# Side-chain replacements in a minibinder against a DUF493 protein

A histidine near the end of the target's last helix stood out at this site, offering hydrogen bonds amid a run of phenylalanine, leucine and isoleucine side chains. The target was a bacterial DUF493 domain-containing protein, and the binder was an 89-residue helical miniprotein.

Target sequence: MPDYRVKISETKEEDLEYHHYLVTAKDEKEAKKFAMRFIERFIDDDNDPDIIENGYTFYNKAVIVKIKSIKETTKEKFKEFLLKLHTINMT

Starting binder: SINLGGISPEDNVFIRFMEKIVRENGGKISAEKAEKYIEEYKKEMEKVSSDKKIVEEEVEHFKKTIQTLANSPQAFQLLIELMKEADNN

Folding the sequences together gives this model.
């Protein structure tokens, strides 16, 4: 089965962070479905979730979590990317 | 099967900060900004690891990386290209 690099944005007020994940799925549609289920695991009785395009808001839009991108990759390509990042200090 | 966390928490923090550096800077990092990134990186590493030795090693590695980025436009350009390539792949 293919691997997908999933980039999820998290915005808290003015702070923006991107989280990077690997998802194994049969196609991009299934990868998106799995990414949405992952975001839905943050749903809590106390955090006032609202669905939006490709994600959710929480705490009356104080927190916004959404899928930024899904790209087909391999575990080997992702490991190569990590190695290149970790070795920048050797250039 | 869902495998949505296929990288270590430490590597996740490192990638997040490399992306953040590219996004927030125009190819150059001041010494003041570098110190701020190091402080923020340490805080985020402490959230994902309770092992003091791991945190110290990751922060030291990050310090070396950001110092290289601050002193080498070629290293910063390489980071920009790596992040663009990752967004296309």

All structures and outcomes here came from computation, and no affinity was measured. Each candidate was made from the best design so far and compared with it. Every replacement was in the binder.

## T65F

T65F was predicted to weaken binding greatly. The small threonine in helix 3 had rested against target I88. The candidate gave no reliable bound structure, so crowding by the larger ring is only a possible explanation.

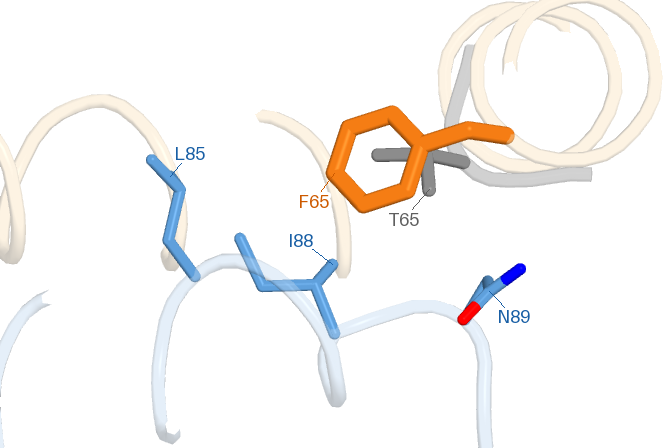
T65F beside target L85, I88 and N89, with the old side chain gray, the new one orange and target residues blue. The close-ups each come from a single predicted structure, whose polar contacts are dashed; the text follows the consensus of the predictions, so the two can differ.

## E19Q

Predicted binding weakened with E19Q. Like the glutamate, the glutamine in helix 1 lay against target Y18, and it added a hydrogen bond to target H20. These contacts did not explain the decline, although the lost negative charge may have mattered.

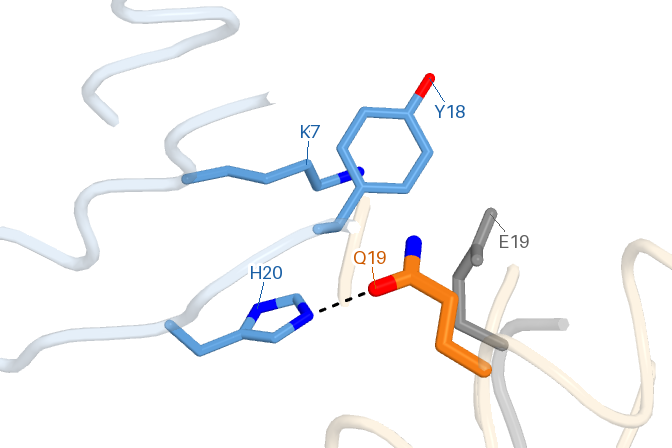
E19Q near target K7, Y18 and H20.

## N12S/R16Y/E19V

Together, N12S/R16Y/E19V sharply weakened predicted binding. In helix 1, N12 had hydrogen-bonded to the backbone of target H20, R16 had formed a salt bridge with target E17, and E19 had touched target Y18. The candidate could not be placed with confidence, and no single replacement could be blamed.

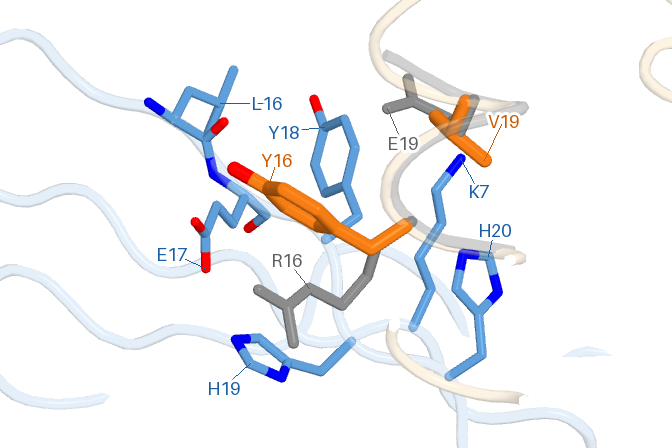
R16Y and E19V laid onto the earlier design's pose, near target E17, Y18, H19 and H20.

## I2L/L4F/A86L

I2L/L4F/A86L was predicted to strengthen binding. In the binder's opening loop, position 2 moved from target F34 and R37 to target I8, Y21, F38 and F42. Binder F4 kept the leucine's contacts with target Y21, V23, A35 and F38 and also reached V6. In helix 4, L86 retained the alanine's contact with target F81 and extended to target R5 and H20.

Fuller hydrophobic packing probably helped, although the gain could not be divided among the replacements. All three were carried forward.

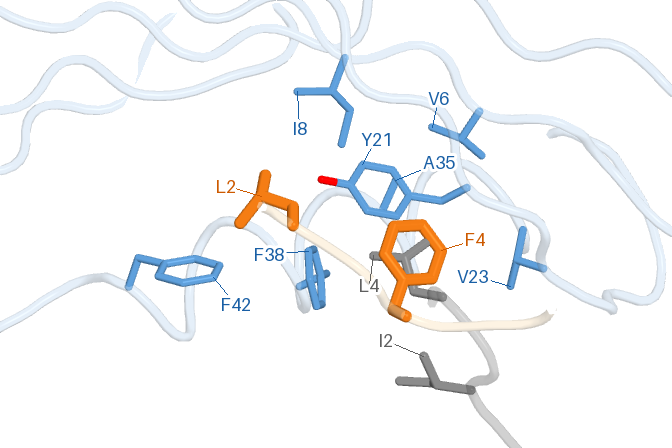
L4F and I2L among target V6, I8, Y21, V23, A35, F38 and F42.

## N89L

With N89L, modelled binding grew stronger. The binder's terminal asparagine had made a backbone hydrogen bond to target R5, whereas leucine settled against target K77, F78 and F81. Aromatic rings and the carbon chain of a lysine offer a nonpolar surface, which leucine plausibly covered better. This candidate became the best design so far.

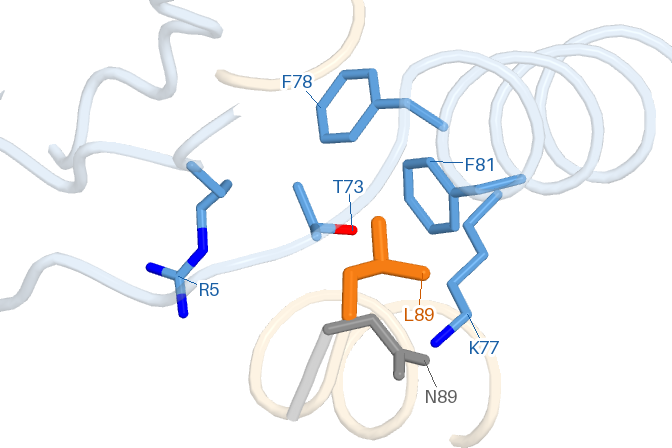
N89L with target R5, T73, K77, F78 and F81.

## R16M

R16M strengthened predicted binding. Arginine in helix 1 had formed a salt bridge with target E17 and a hydrogen bond to target H19. Methionine gave up those bonds but still lay against both residues. Nearby, binder N12 gained a hydrogen bond to target H19, and binder K20 switched its salt bridge from target E17 to D15.

Charged groups pay a price for leaving water, so a flexible, neutral chain may have supplied the same packing more cheaply. M16 was kept, joining L2, F4, L86 and L89.

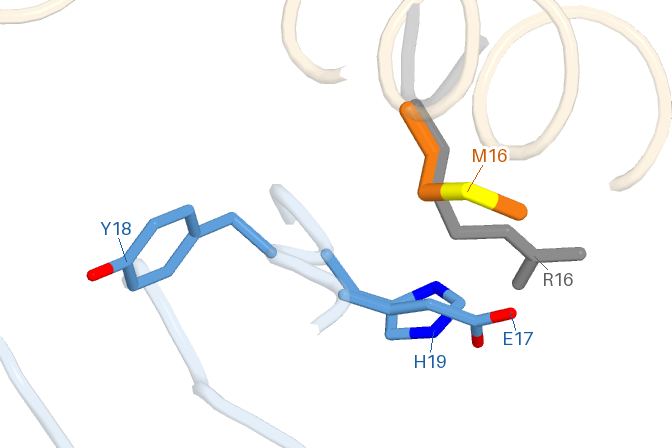
R16M against target E17, Y18 and H19.

## N3F/I7L/L82D

A large loss of predicted binding followed N3F/I7L/L82D. In the opening loop, N3 had only grazed the target, while F3 met target Y21, and L7 lost the isoleucine's contact with target L22. In helix 4, D82 formed a salt bridge with target K84 but gave up target L85 and I88. Binder F4 also lost part of its packing. The new charge pair apparently could not offset these combined losses.

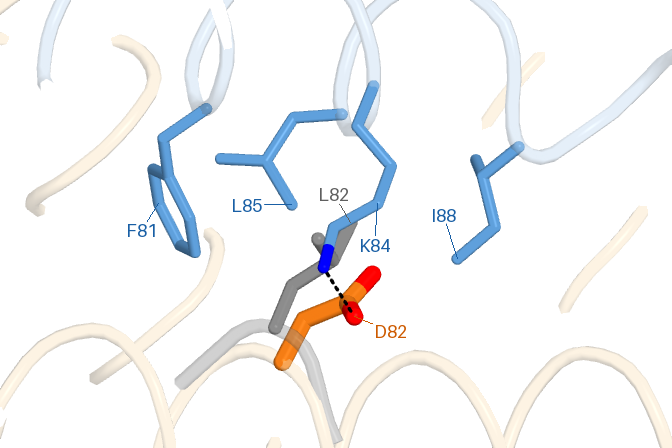
L82D beside target F81, K84, L85 and I88.

## L89E

L89E was predicted to weaken binding. Glutamate formed a salt bridge with target R5 and a hydrogen bond to target T73, abandoning the leucine's patch on target K77, F78 and F81. As the comparison with asparagine had suggested, covering that patch seemed worth more than polar bonds beside it.

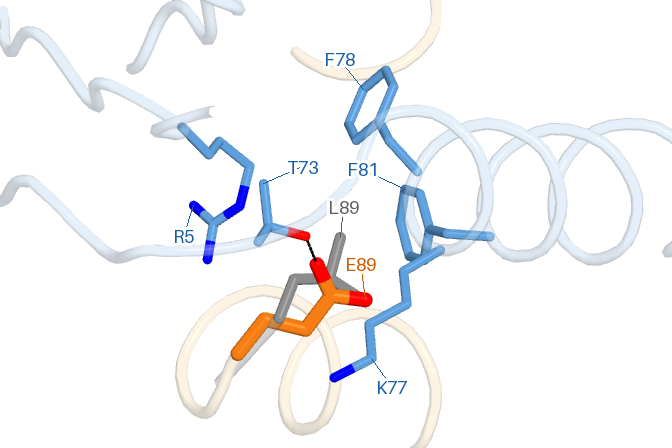
L89E with target R5, T73, K77, F78 and F81.

## S1Q/M16R/H61N

Computed binding was weaker for S1Q/M16R/H61N. Position 1 had no lasting contact in either form, R16 recovered its bonds to target E17 and H19, and position 61 in helix 3 left target H86 for a hydrogen bond to target N89. The result agreed with the earlier preference for methionine, but leaving H86 may also have contributed.

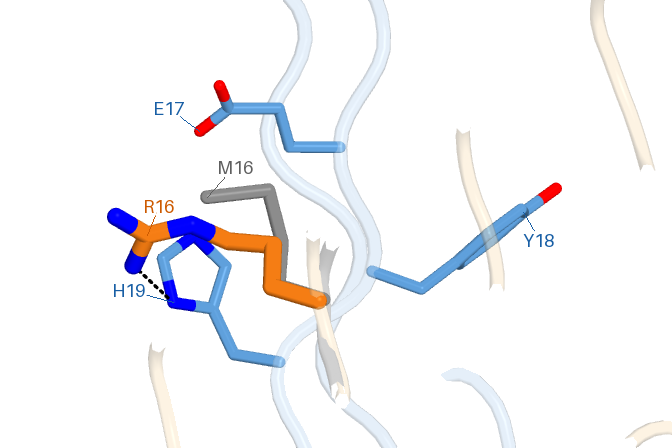
M16R against target E17, Y18 and H19.

## L69R

L69R was predicted to weaken binding severely. The helix 3 leucine had only brushed target I88, too little contact to explain the loss, and the candidate yielded no trustworthy complex. A long, charged side chain may have disturbed the binder's own packing or the hydrophobic interface nearby.

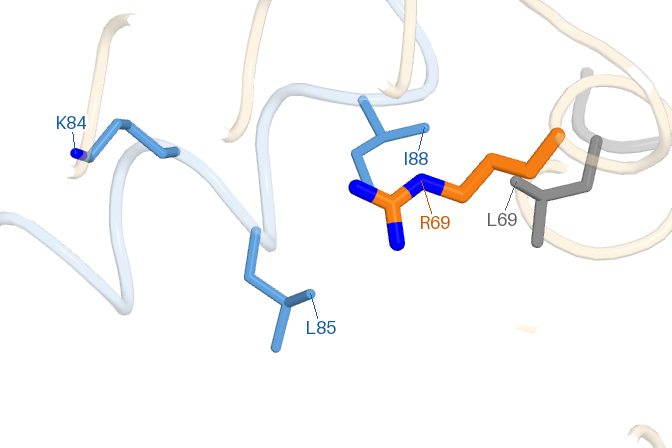
L69R laid onto the earlier design's pose, near target K84, L85 and I88.

## R23K

Modelled binding became far weaker with R23K. Lysine in helix 1 preserved the charge and the hydrogen bond to the backbone of target L16, but lost arginine's packing against target L16 and Y18. The backbone hydrogen bond between binder G6 and target L22 also disappeared. Arginine's broad, flat tip probably provided a fit that charge alone could not.

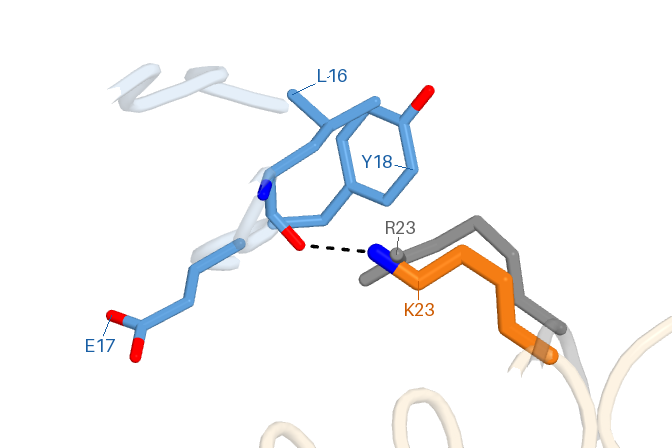
R23K beside target L16, E17 and Y18.

## N12I

N12I weakened predicted binding. Isoleucine still touched target Y21 but could not reproduce the asparagine's hydrogen bonds to target H19 and the backbone of H20. Binder F4 lost some packing too. This position seemed to need a polar group able to pair with the target strand.

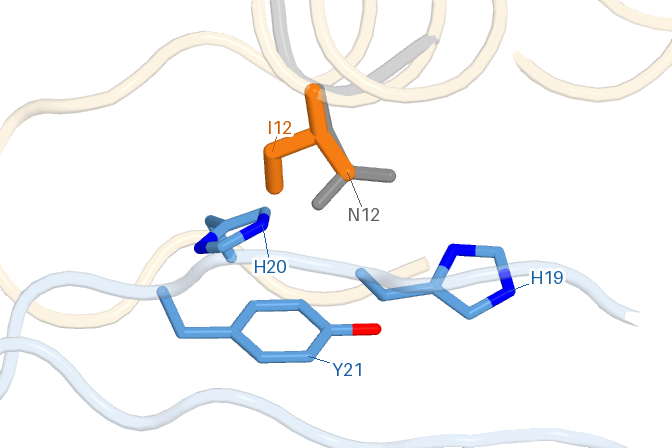
N12I next to target H19, H20 and Y21.

## M16H

For M16H, the prediction was much weaker binding. Histidine stayed against target E17 and hydrogen-bonded to the backbone of target Y18, but lost methionine's contact with target H19. The bonds from binder G6 to target L22 and from binder K20 to target D15 vanished as well. A short, rigid ring may have followed this strand less well than flexible methionine or arginine.

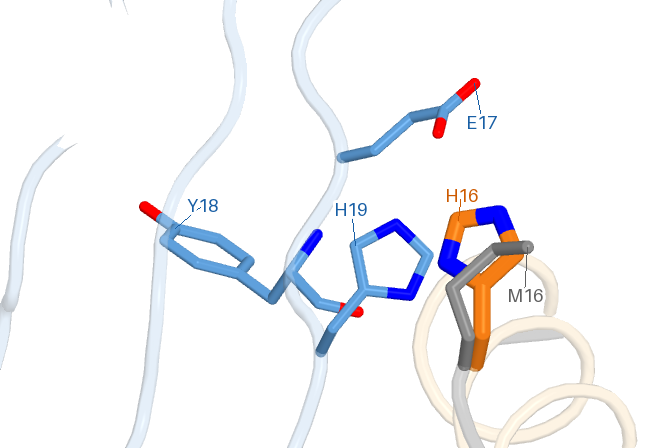
M16H against target E17, Y18 and H19.

## I7R

I7R was expected to weaken binding. Arginine in the opening loop kept contact with target F78 but lost target Y21 and L22. It hydrogen-bonded to the backbone of target H20, while binder N12 lost its own bonds there and to target H19. The new bond thus appeared to displace an existing one while also costing packing.

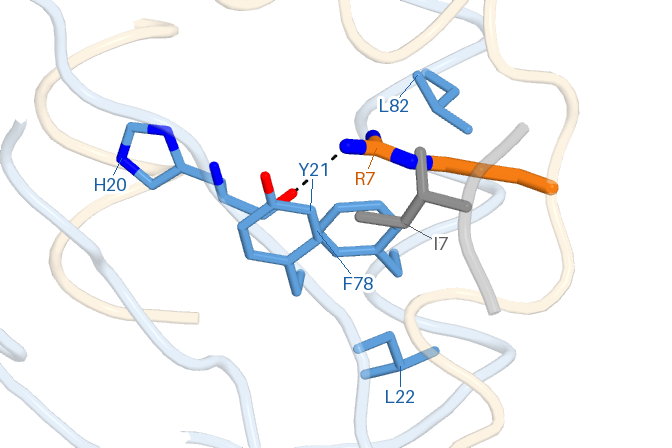
I7R among target H20, Y21, L22, F78 and L82.

## L2R/F4D/D11H

Predicted binding declined with L2R/F4D/D11H. Position 2 shifted from target F34 to F38, and D4 left the phenylalanine's hydrophobic pocket, merely skimming target L22. In helix 1, H11 still touched target L82 but lacked the aspartate's hydrogen bond to target H86. Vacating the pocket was a likely cost, though it was not tested alone.

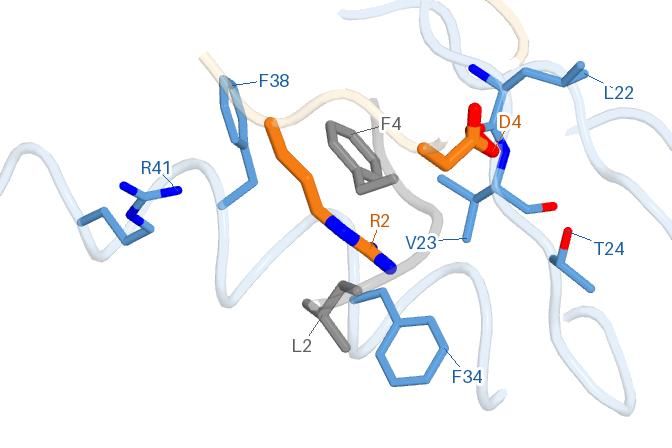
F4D and L2R, with the old binder laid onto the new pose, near target L22, V23, F34 and F38.

## S1Q/F4L/H61N

S1Q/F4L/H61N was predicted to weaken binding. Position 1 again made no steady contact, and N61 again traded target H86 for target N89. Of the phenylalanine's partners, L4 retained only target Y21. Poorer filling of the pocket was plausible, but S1Q/H61N had appeared in another weaker candidate and could have shared responsibility.

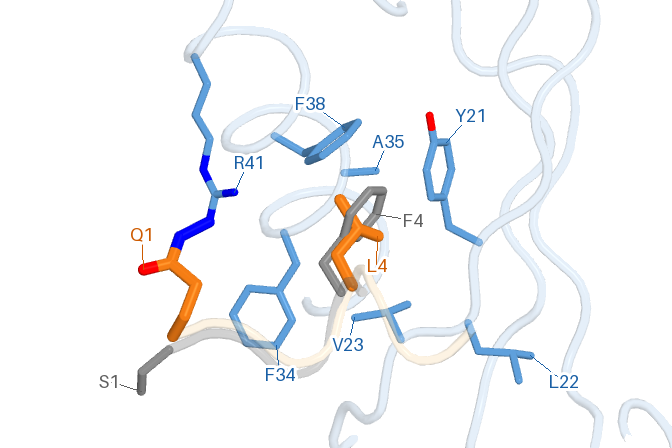
F4L and S1Q, shown with target Y21, V23, F34, A35 and F38.

## The design with I2L/L4F/R16M/A86L/N89L

The best design overall carried I2L/L4F/R16M/A86L/N89L. It had a confidently modelled interface and was predicted to bind far more strongly than the starting binder.

Final binder: SLNFGGISPEDNVFIMFMEKIVRENGGKISAEKAEKYIEEYKKEMEKVSSDKKIVEEEVEHFKKTIQTLANSPQAFQLLIELMKELDNL

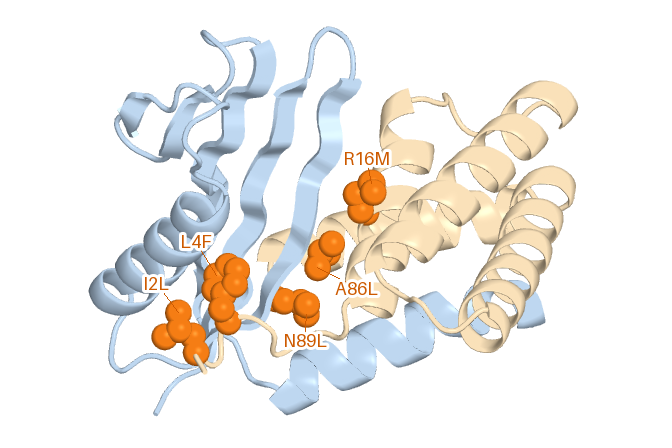
The whole final complex, with the target pale blue, the binder pale orange and the side chains that differ from the start as orange spheres.

## What this target wants from a binder

The predictions favored hydrophobic coverage of two regions. The pocket lined by target V6, Y21, V23, F34, A35 and F38 held phenylalanine at binder position 4, with leucine at 2 alongside. The helical face bearing target F78, F81, L85 and I88 was covered by binder I7, I15, L82, L86 and L89. Among the added residues there, only L89 was tested alone.

Along the target strand from L16 to L22, the predictions favored a hydrogen-bonding asparagine at binder position 12, flexible methionine at 16, glutamate at 19 and arginine at 23. Binder G6 paired with this strand through its backbone, while binder D11 and H61 hydrogen-bonded to target H86.

The predictions disfavored charge at binder positions 7, 69 and 89, and, on evidence from combined replacements only, at 4 and 82. They also argued against a bulky ring at 65, histidine at 16 and lysine at 23. A new salt bridge or hydrogen bond was generally a poor trade when it came at the expense of packing.